The target is UPF0250 protein DSM104440_03682, from bacteria.

Target sequence: MQSPPDPSQSPLQFPTVFPIKVMGRREDGFAQVVSEITLKHAPDFHPETIEMRSSKNGRYISFTVTINAKSREQLDALYSELSKHPMVLMVL

Starting nanobody, numbered sequentially along the chain: QLQLVESGGGLVQAGGSMRLSCAASGTYPLYAAGWHRQAPGKQRELVAKIIHGYTLYDDSVKGRFTISRDNTKNTVYLQMNSLKVEDTAVYYCAADLDENSDRFYWGQGTQVTVSS

A model of the two together, with the target as the first chain:
Amino acid sequence: MQSPPDPSQSPLQFPTVFPIKVMGRREDGFAQVVSEITLKHAPDFHPETIEMRSSKNGRYISFTVTINAKSREQLDALYSELSKHPMVLMVL
Amino acid sequence: QLQLVESGGGLVQAGGSMRLSCAASGTYPLYAAGWHRQAPGKQRELVAKIIHGYTLYDDSVKGRFTISRDNTKNTVYLQMNSLKVEDTAVYYCAADLDENSDRFYWGQGTQVTVSS
């Protein structure tokens, strides 16, 4: 049985579509690293849906991966691995 | 142009508590925010993050640190309890204003030093 969401405190209800933004410097292989880590934790992720944007000065690049998040444990594991990768400056 | 300003760092004894603040200049609410830290000789690491109702903590700080935000002040907080010498680092705030932004923002960092 699920509790109704509390508007003042909104715990995530799973499954949920969840976008994750991964930012780093423009480097060869960065897109593949982000896609591979995402697929490892979310095998139903569709790599063709990854969105890419460059910063205005072109020095940084961000990828948005959108997954069907099935649990907090899955999200925690994915964020942790992304945030520790040397190519990744920020995960939001 | 958005600026993030960290404050609240300093010297504290092991076992003590400290609260860091990260104030964003401007009137737009923060979309996502996080704290990272960098100890001497180590890579910068994610400490805590908040986006919508999701919070994430590094395993080394779970149960001791709490991230929160006050959207009326565009400010993000990191409450650090039960501090250890290993928590000594420069702490950086990072934030994003909306899901469509391709910019990332870092503060200049605030030093936290935990003495035994």

All structures and outcomes here are computed predictions, not laboratory measurements.

## Round 1: Positions 54, 55 and 94

What do Tyr54Phe and Thr55Glu in CDR2, with Ala94Val in CDR3, do to the starting nanobody?

Prediction: The effect is negative, so the starting design remains the baseline. Binder Tyr54 nestles among target Leu12, Phe18, Arg72, Leu75 and Tyr79 and hydrogen-bonds to Asp76. Binder Thr55 makes a backbone hydrogen bond with target Arg72, and Ala94 touches target Met90. The variant cannot be placed reliably. Losing the tyrosine hydroxyl may matter, but that change is not isolated.

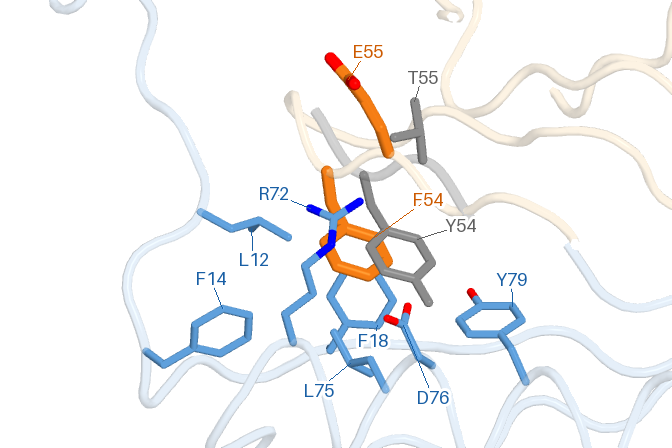
Tyr54Phe and Thr55Glu near target Phe18, Arg72, Asp76 and Tyr79, with old side chains gray, new ones orange and target residues blue. Throughout, dashed lines are the polar contacts of just the one model drawn; the discussion ignores those that don't recur across predictions.

## Round 2: Position 55

What happens when Thr55Phe adds an aromatic ring to CDR2?

Prediction: The effect is neutral, and the baseline stays. Phenylalanine keeps the backbone hydrogen bond with target Arg72, while binder Phe104 picks up target Leu92. The new ring finds no steady partner, and a backbone bond plausibly depends little on the side chain.

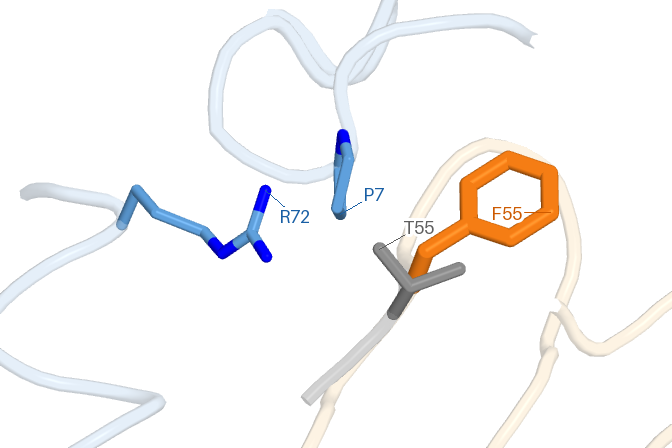
Thr55Phe beside target Pro7 and Arg72.

## Round 3: Positions 99, 100 and 104

How does the design fare with Glu99Asp, Asn100Asp and Phe104Leu in CDR3?

Prediction: These mutations are neutral together and are not kept. In the baseline, binder Glu99 and Asn100 have no lasting contact with the target, while Phe104 rests on target Met23. Leucine preserves that hydrophobic character, but the variant's placement is too uncertain for contacts to explain the result.

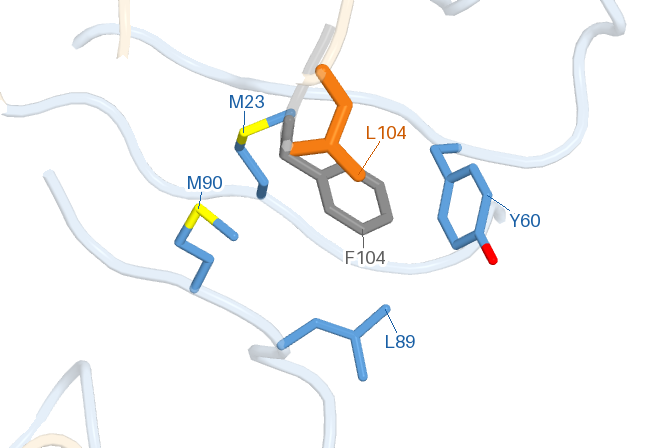
Phe104Leu with target Met23, Tyr60, Leu89 and Met90.

## Round 4: Positions 54, 56 and 103

What follows from Tyr54Gln and Leu56Val in CDR2, plus Arg103Lys in CDR3?

Prediction: A negative effect follows, leaving the baseline unchanged. Glutamine removes the ring lying among the target's hydrophobic side chains, and valine shortens the residue covering target Asp76 and Tyr79. Binder Arg103 has no steady partner to lose. Reduced CDR2 packing is a reasonable guess, though the variant has no dependable pose to confirm it.

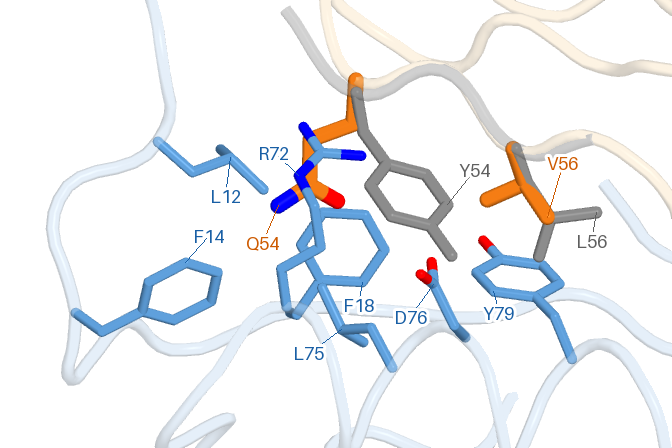
Tyr54Gln and Leu56Val, laid onto the earlier design's pose, near target Phe18, Leu75, Asp76 and Tyr79.

## Round 5: Position 51

What does Ile51Gln do by placing a polar side chain in CDR2?

Prediction: The effect is strongly positive, and this variant becomes the baseline. Isoleucine only leans on target Phe18. Glutamine keeps that contact and adds a hydrogen bond to the backbone of target Pro19, suggesting that the site suits a slim side chain with an amide tip. Elsewhere, binder Arg44, Leu46 and Phe104 gain contacts with target Met90, Val91 and Leu92, respectively, so better overall seating may contribute.

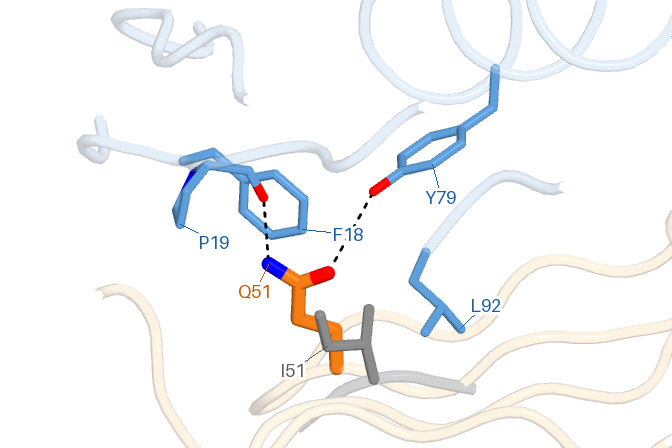
Ile51Gln among target Phe18, Pro19, Tyr79 and Leu92.

## Round 6: Position 104

How does the larger ring of Phe104Trp fare in CDR3?

Prediction: Its effect is negative, so phenylalanine stays. Binder Phe104 now lies against target Lys21, Met23, Met90 and Leu92. Tryptophan retains target Met23 and reaches Ser62 but gives up the rest. The wider ring probably fits this largely hydrophobic patch less well.

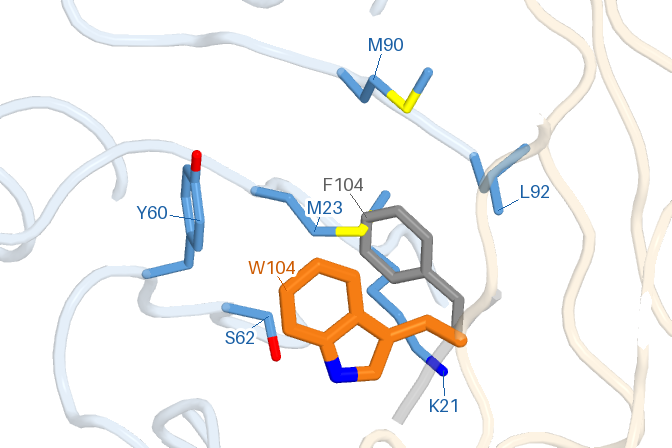
Phe104Trp with target Lys21, Met23, Ser62, Met90 and Leu92.

## Round 7: Position 104

What if Phe104Asp puts a charge at the same site?

Prediction: The mutation has a negative effect and is dropped. Aspartate holds none of phenylalanine's contacts with target Lys21, Met23, Met90 and Leu92. Despite the nearby lysine, no salt bridge appears, and a short carboxylate seems poorly suited to covering these nonpolar surfaces.

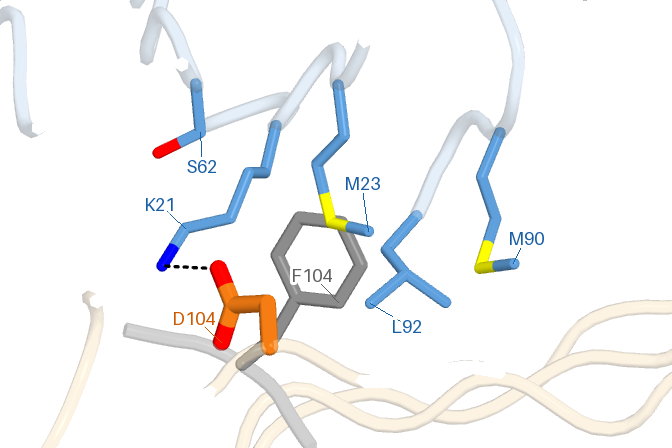
Phe104Asp near target Lys21, Met23, Met90 and Leu92.

## Round 8: Position 104

What comes of swapping the ring for a flexible chain with Phe104Met?

Prediction: The swap is neutral, and the baseline keeps Phe104. Methionine reaches the same target residues: Lys21, Met23, Met90 and Leu92. Taken with tryptophan and aspartate, this suggests that hydrophobic character and fit matter more here than aromaticity.

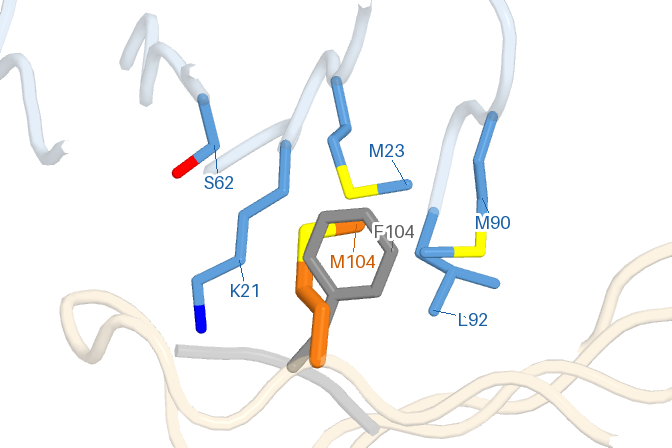
Phe104Met beside target Lys21, Met23, Met90 and Leu92.

## Round 9: Position 96

What happens when Asp96Thr removes a charge from CDR3?

Prediction: The effect comes out neutral, and aspartate is retained. Binder Asp96 both touches target Lys21 and forms a salt bridge with it, whereas threonine only touches it. Binder Arg103 also comes close to the similarly charged target Arg53. The salt bridge may contribute little overall, perhaps because pairing charges means stripping water from them.

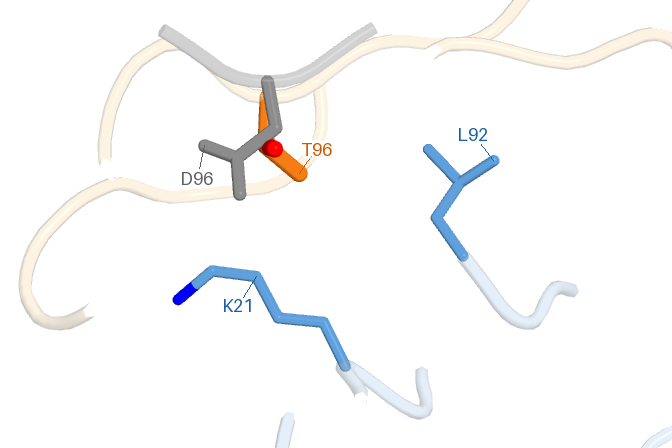
Asp96Thr next to target Lys21 and Leu92.

## Round 10: Positions 51 and 56

How do Gln51His and Leu56Met act together in CDR2?

Prediction: Their effect is strongly negative, and neither is carried forward. Histidine contacts target Phe18 and Pro19 but lacks glutamine's hydrogen bond to the Pro19 backbone. Methionine keeps leucine's contact with target Tyr79 while trading Asp76 for Ser80. The rigid histidine ring may be unable to aim a donor as glutamine does, but either mutation could be responsible.

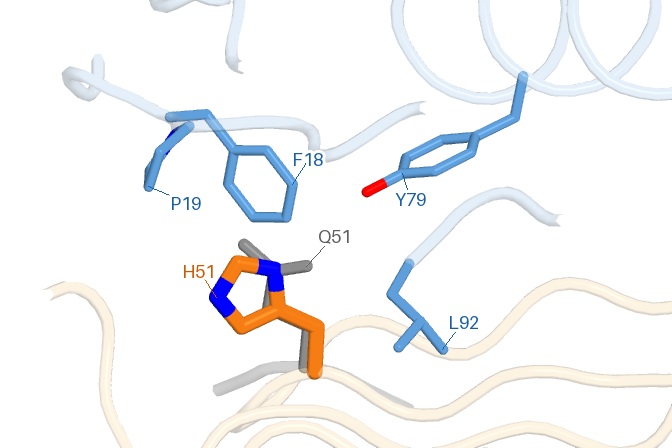
Gln51His with target Phe18, Pro19, Tyr79 and Leu92.

## Round 11: Positions 55 and 102

What results from pairing Thr55Trp in CDR2 with Asp102Thr in CDR3?

Prediction: The pair has a positive effect, and both enter the baseline. Tryptophan keeps the backbone bond with target Arg72 and lies against that residue. It also spreads over the target's N-terminal stretch, touching Gln2 through Pro5 and Pro11 and hydrogen-bonding to the Ser3 backbone.

Binder Thr102 gives up aspartate's salt bridge with target Arg53 but still touches it, adding target Met52, Ser62 and Phe63 and a hydrogen bond to Thr64. Meanwhile, binder Gln51 loses its bond to target Pro19, and binder Arg103 presses against the like-charged target Arg53. The added contacts apparently outweigh these costs, though neither mutation can take sole credit.

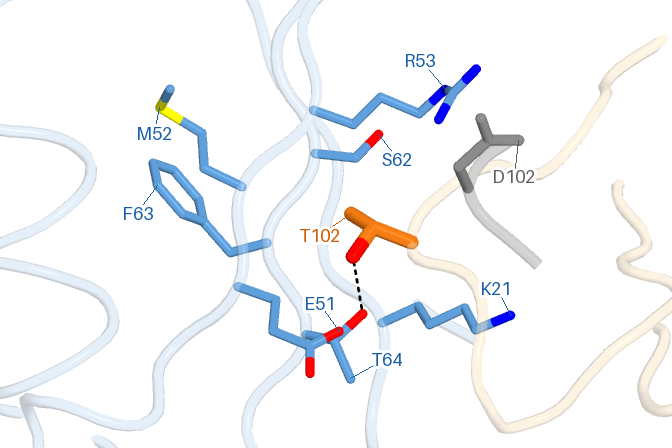
Asp102Thr among target Met52, Arg53, Ser62, Phe63 and Thr64.

## Round 12: Positions 31 and 94

Do Tyr31Phe in CDR1 and Ala94Val in CDR3 change the picture?

Prediction: Their combined effect is neutral, so the baseline stands. Binder Tyr31 only grazes target Pro19, and phenylalanine has no steady contact. Valine keeps alanine's contact with target Met90 but loses Leu92, which binder Ala32 picks up. Binder Tyr92, Thr102 and Trp106 lose target Met90, Met52 and Tyr60, respectively. The contacts do not show why these losses are tolerated.

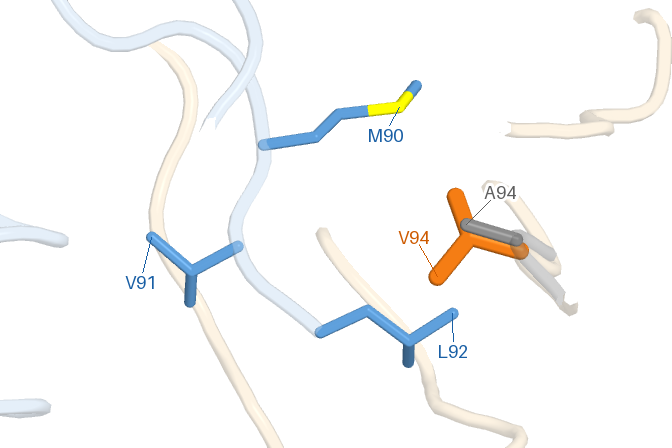
Ala94Val beside target Met90, Val91 and Leu92.

## Round 13: Positions 53 and 56

What is the effect of Gly53Leu with Leu56Val, both in CDR2?

Prediction: It is strongly negative, and both are discarded. Binder Gly53 shares a backbone-to-backbone hydrogen bond with target Leu12. Leucine instead makes a backbone bond with target Ser10 and rests on Pro11 and Leu12. Binder Val56 loses target Tyr79 and only brushes Asp76. Elsewhere, binder Tyr54 gains target Leu12 and binder Trp106 loses target Tyr60. The loop may need glycine's flexibility, the target helix may need a longer partner than valine, or both.

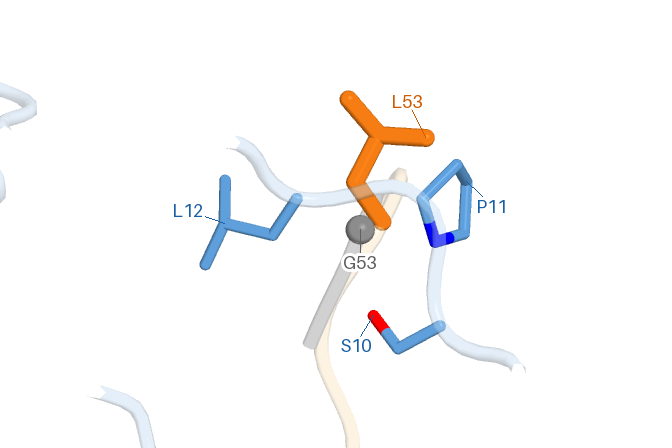
Gly53Leu near target Ser10, Pro11 and Leu12.

## Round 14: Position 56

How does the polar mutation Leu56Asn fare alone in CDR2?

Prediction: The effect is negative, so leucine stays. Asparagine hydrogen-bonds to target Asp76 in place of leucine's packing against Asp76 and Tyr79. Binder Asp58 gains a salt bridge with target Lys84, but binder Tyr92 loses target Met90, and binder Thr102 loses target Met52 and Phe63. The new polar links seem not to make up for nonpolar coverage of this helix.

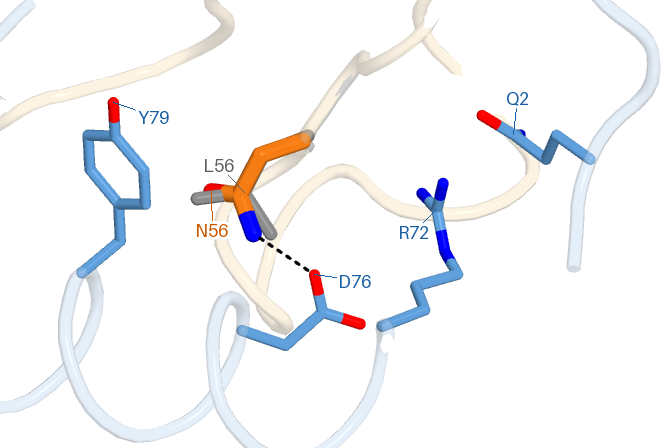
Leu56Asn with target Arg72, Asp76 and Tyr79.

## Round 15: Positions 54, 94 and 103

What do Tyr54Ile in CDR2 and Ala94Ile and Arg103Thr in CDR3 do together?

Prediction: The set has a strongly negative effect, and the baseline holds. Binder Ile54 lacks the ring that meets target Phe18, Arg72, Leu75 and Tyr79, and has no hydroxyl to offer Asp76. Binder Ile94 adds bulk where alanine already meets target Met90 and Leu92. Binder Thr103 removes a positive charge beside target Arg53, but any benefit is hidden. With no trustworthy pose, the cause remains uncertain.

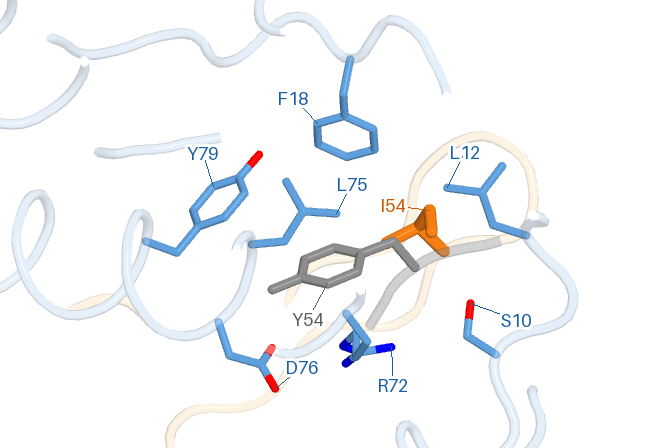
Tyr54Ile among target Phe18, Arg72, Leu75, Asp76 and Tyr79.

## Round 16: Positions 34 and 55

What happens with Gly34Phe in CDR1 and Trp55Thr in CDR2?

Prediction: A large negative effect results, and neither mutation is kept. Binder Gly34 lies just within reach of target Leu92, so a ring there could crowd the interface. Threonine removes the indole that covers the target's N-terminal stretch. The variant cannot be positioned with confidence. Since earlier baselines accommodate Thr55, suspicion leans toward Phe34, without proof.

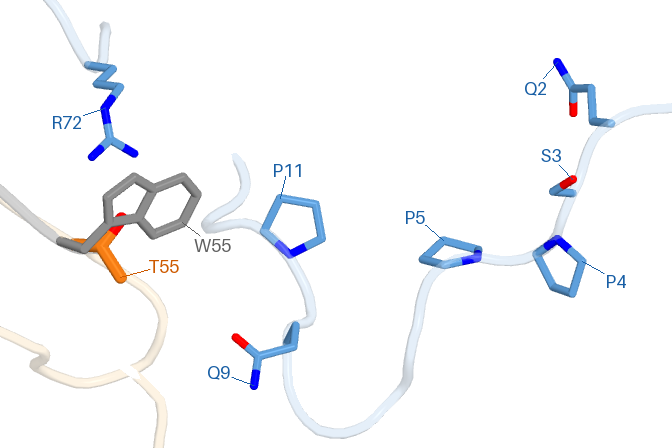
Trp55Thr near target Gln2, Ser3, Pro4, Pro5, Pro11 and Arg72.

## Round 17: Positions 55, 56 and 58

How does the design respond to Trp55Ile, Leu56Phe and Asp58Gly in CDR2?

Prediction: The effect is positive, and all three join the baseline. Isoleucine gives up tryptophan's N-terminal contacts and only skims target Arg72. Phenylalanine keeps leucine's contacts with target Asp76 and Tyr79 and extends to Ser80. Glycine removes a faint contact with target Lys84.

Elsewhere, binder Tyr31 settles on target Pro19, binder Ile50 meets target Ser8, and binder Gln51 regains its bond to the target Pro19 backbone. Broader helix coverage and a reseated loop could explain the gain, but the mutations' shares cannot be separated.

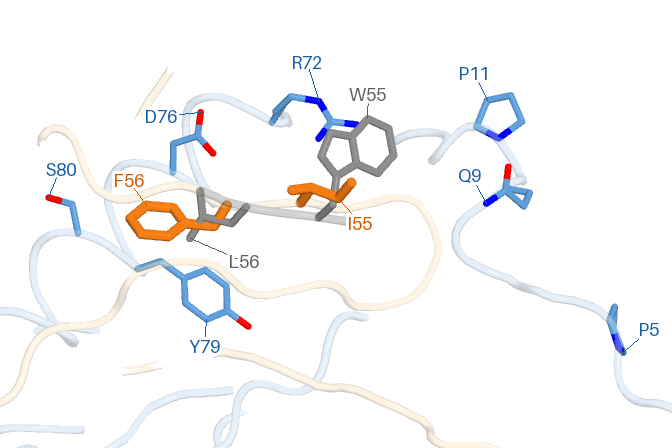
Trp55Ile and Leu56Phe with target Pro5, Arg72, Asp76, Tyr79 and Ser80.

## The resulting design

The round 17 variant is the best overall, with a strongly positive predicted effect relative to the start and a confidently modelled interface. It carries Ile51Gln, Thr55Ile, Leu56Phe, Asp58Gly and Asp102Thr.

Final sequence: QLQLVESGGGLVQAGGSMRLSCAASGTYPLYAAGWHRQAPGKQRELVAKIQHGYIFYGDSVKGRFTISRDNTKNTVYLQMNSLKVEDTAVYYCAADLDENSTRFYWGQGTQVTVSS

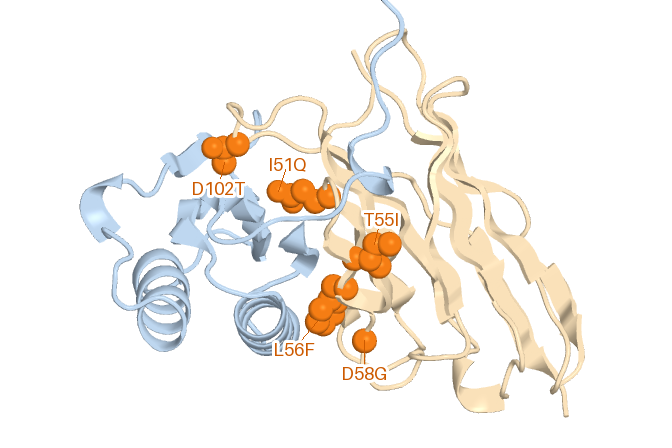
The whole final complex, with the target pale blue, the binder pale orange and side chains that differ from the start as orange spheres.

## What does this target want from a binder?

In CDR2, the predictions most clearly favor glutamine at binder position 51, where it can touch target Phe18 and bond to the Pro19 backbone. They also favor leucine or phenylalanine at binder position 56, covering target Asp76 and Tyr79. Binder Tyr54, with its ring and hydroxyl, and Gly53 look worth preserving, although their replacements always come with other mutations. Binder position 55 accepts varied side chains.

In CDR3, the predictions favor phenylalanine or methionine at position 104, against target Lys21, Met23, Met90 and Leu92. Binder Thr102 appears to suit the strands around target Arg53, though it is never tested alone, and the salt bridges from binder positions 96 and 102 seem dispensable.

The predictions disfavor tryptophan or aspartate at binder position 104 and asparagine at 56. Less directly, they caution against valine at 56, histidine at 51 and bulky replacements for Gly34 or Gly53. Overall, they favor well-fitted hydrophobic side chains supported by well-placed hydrogen bonds.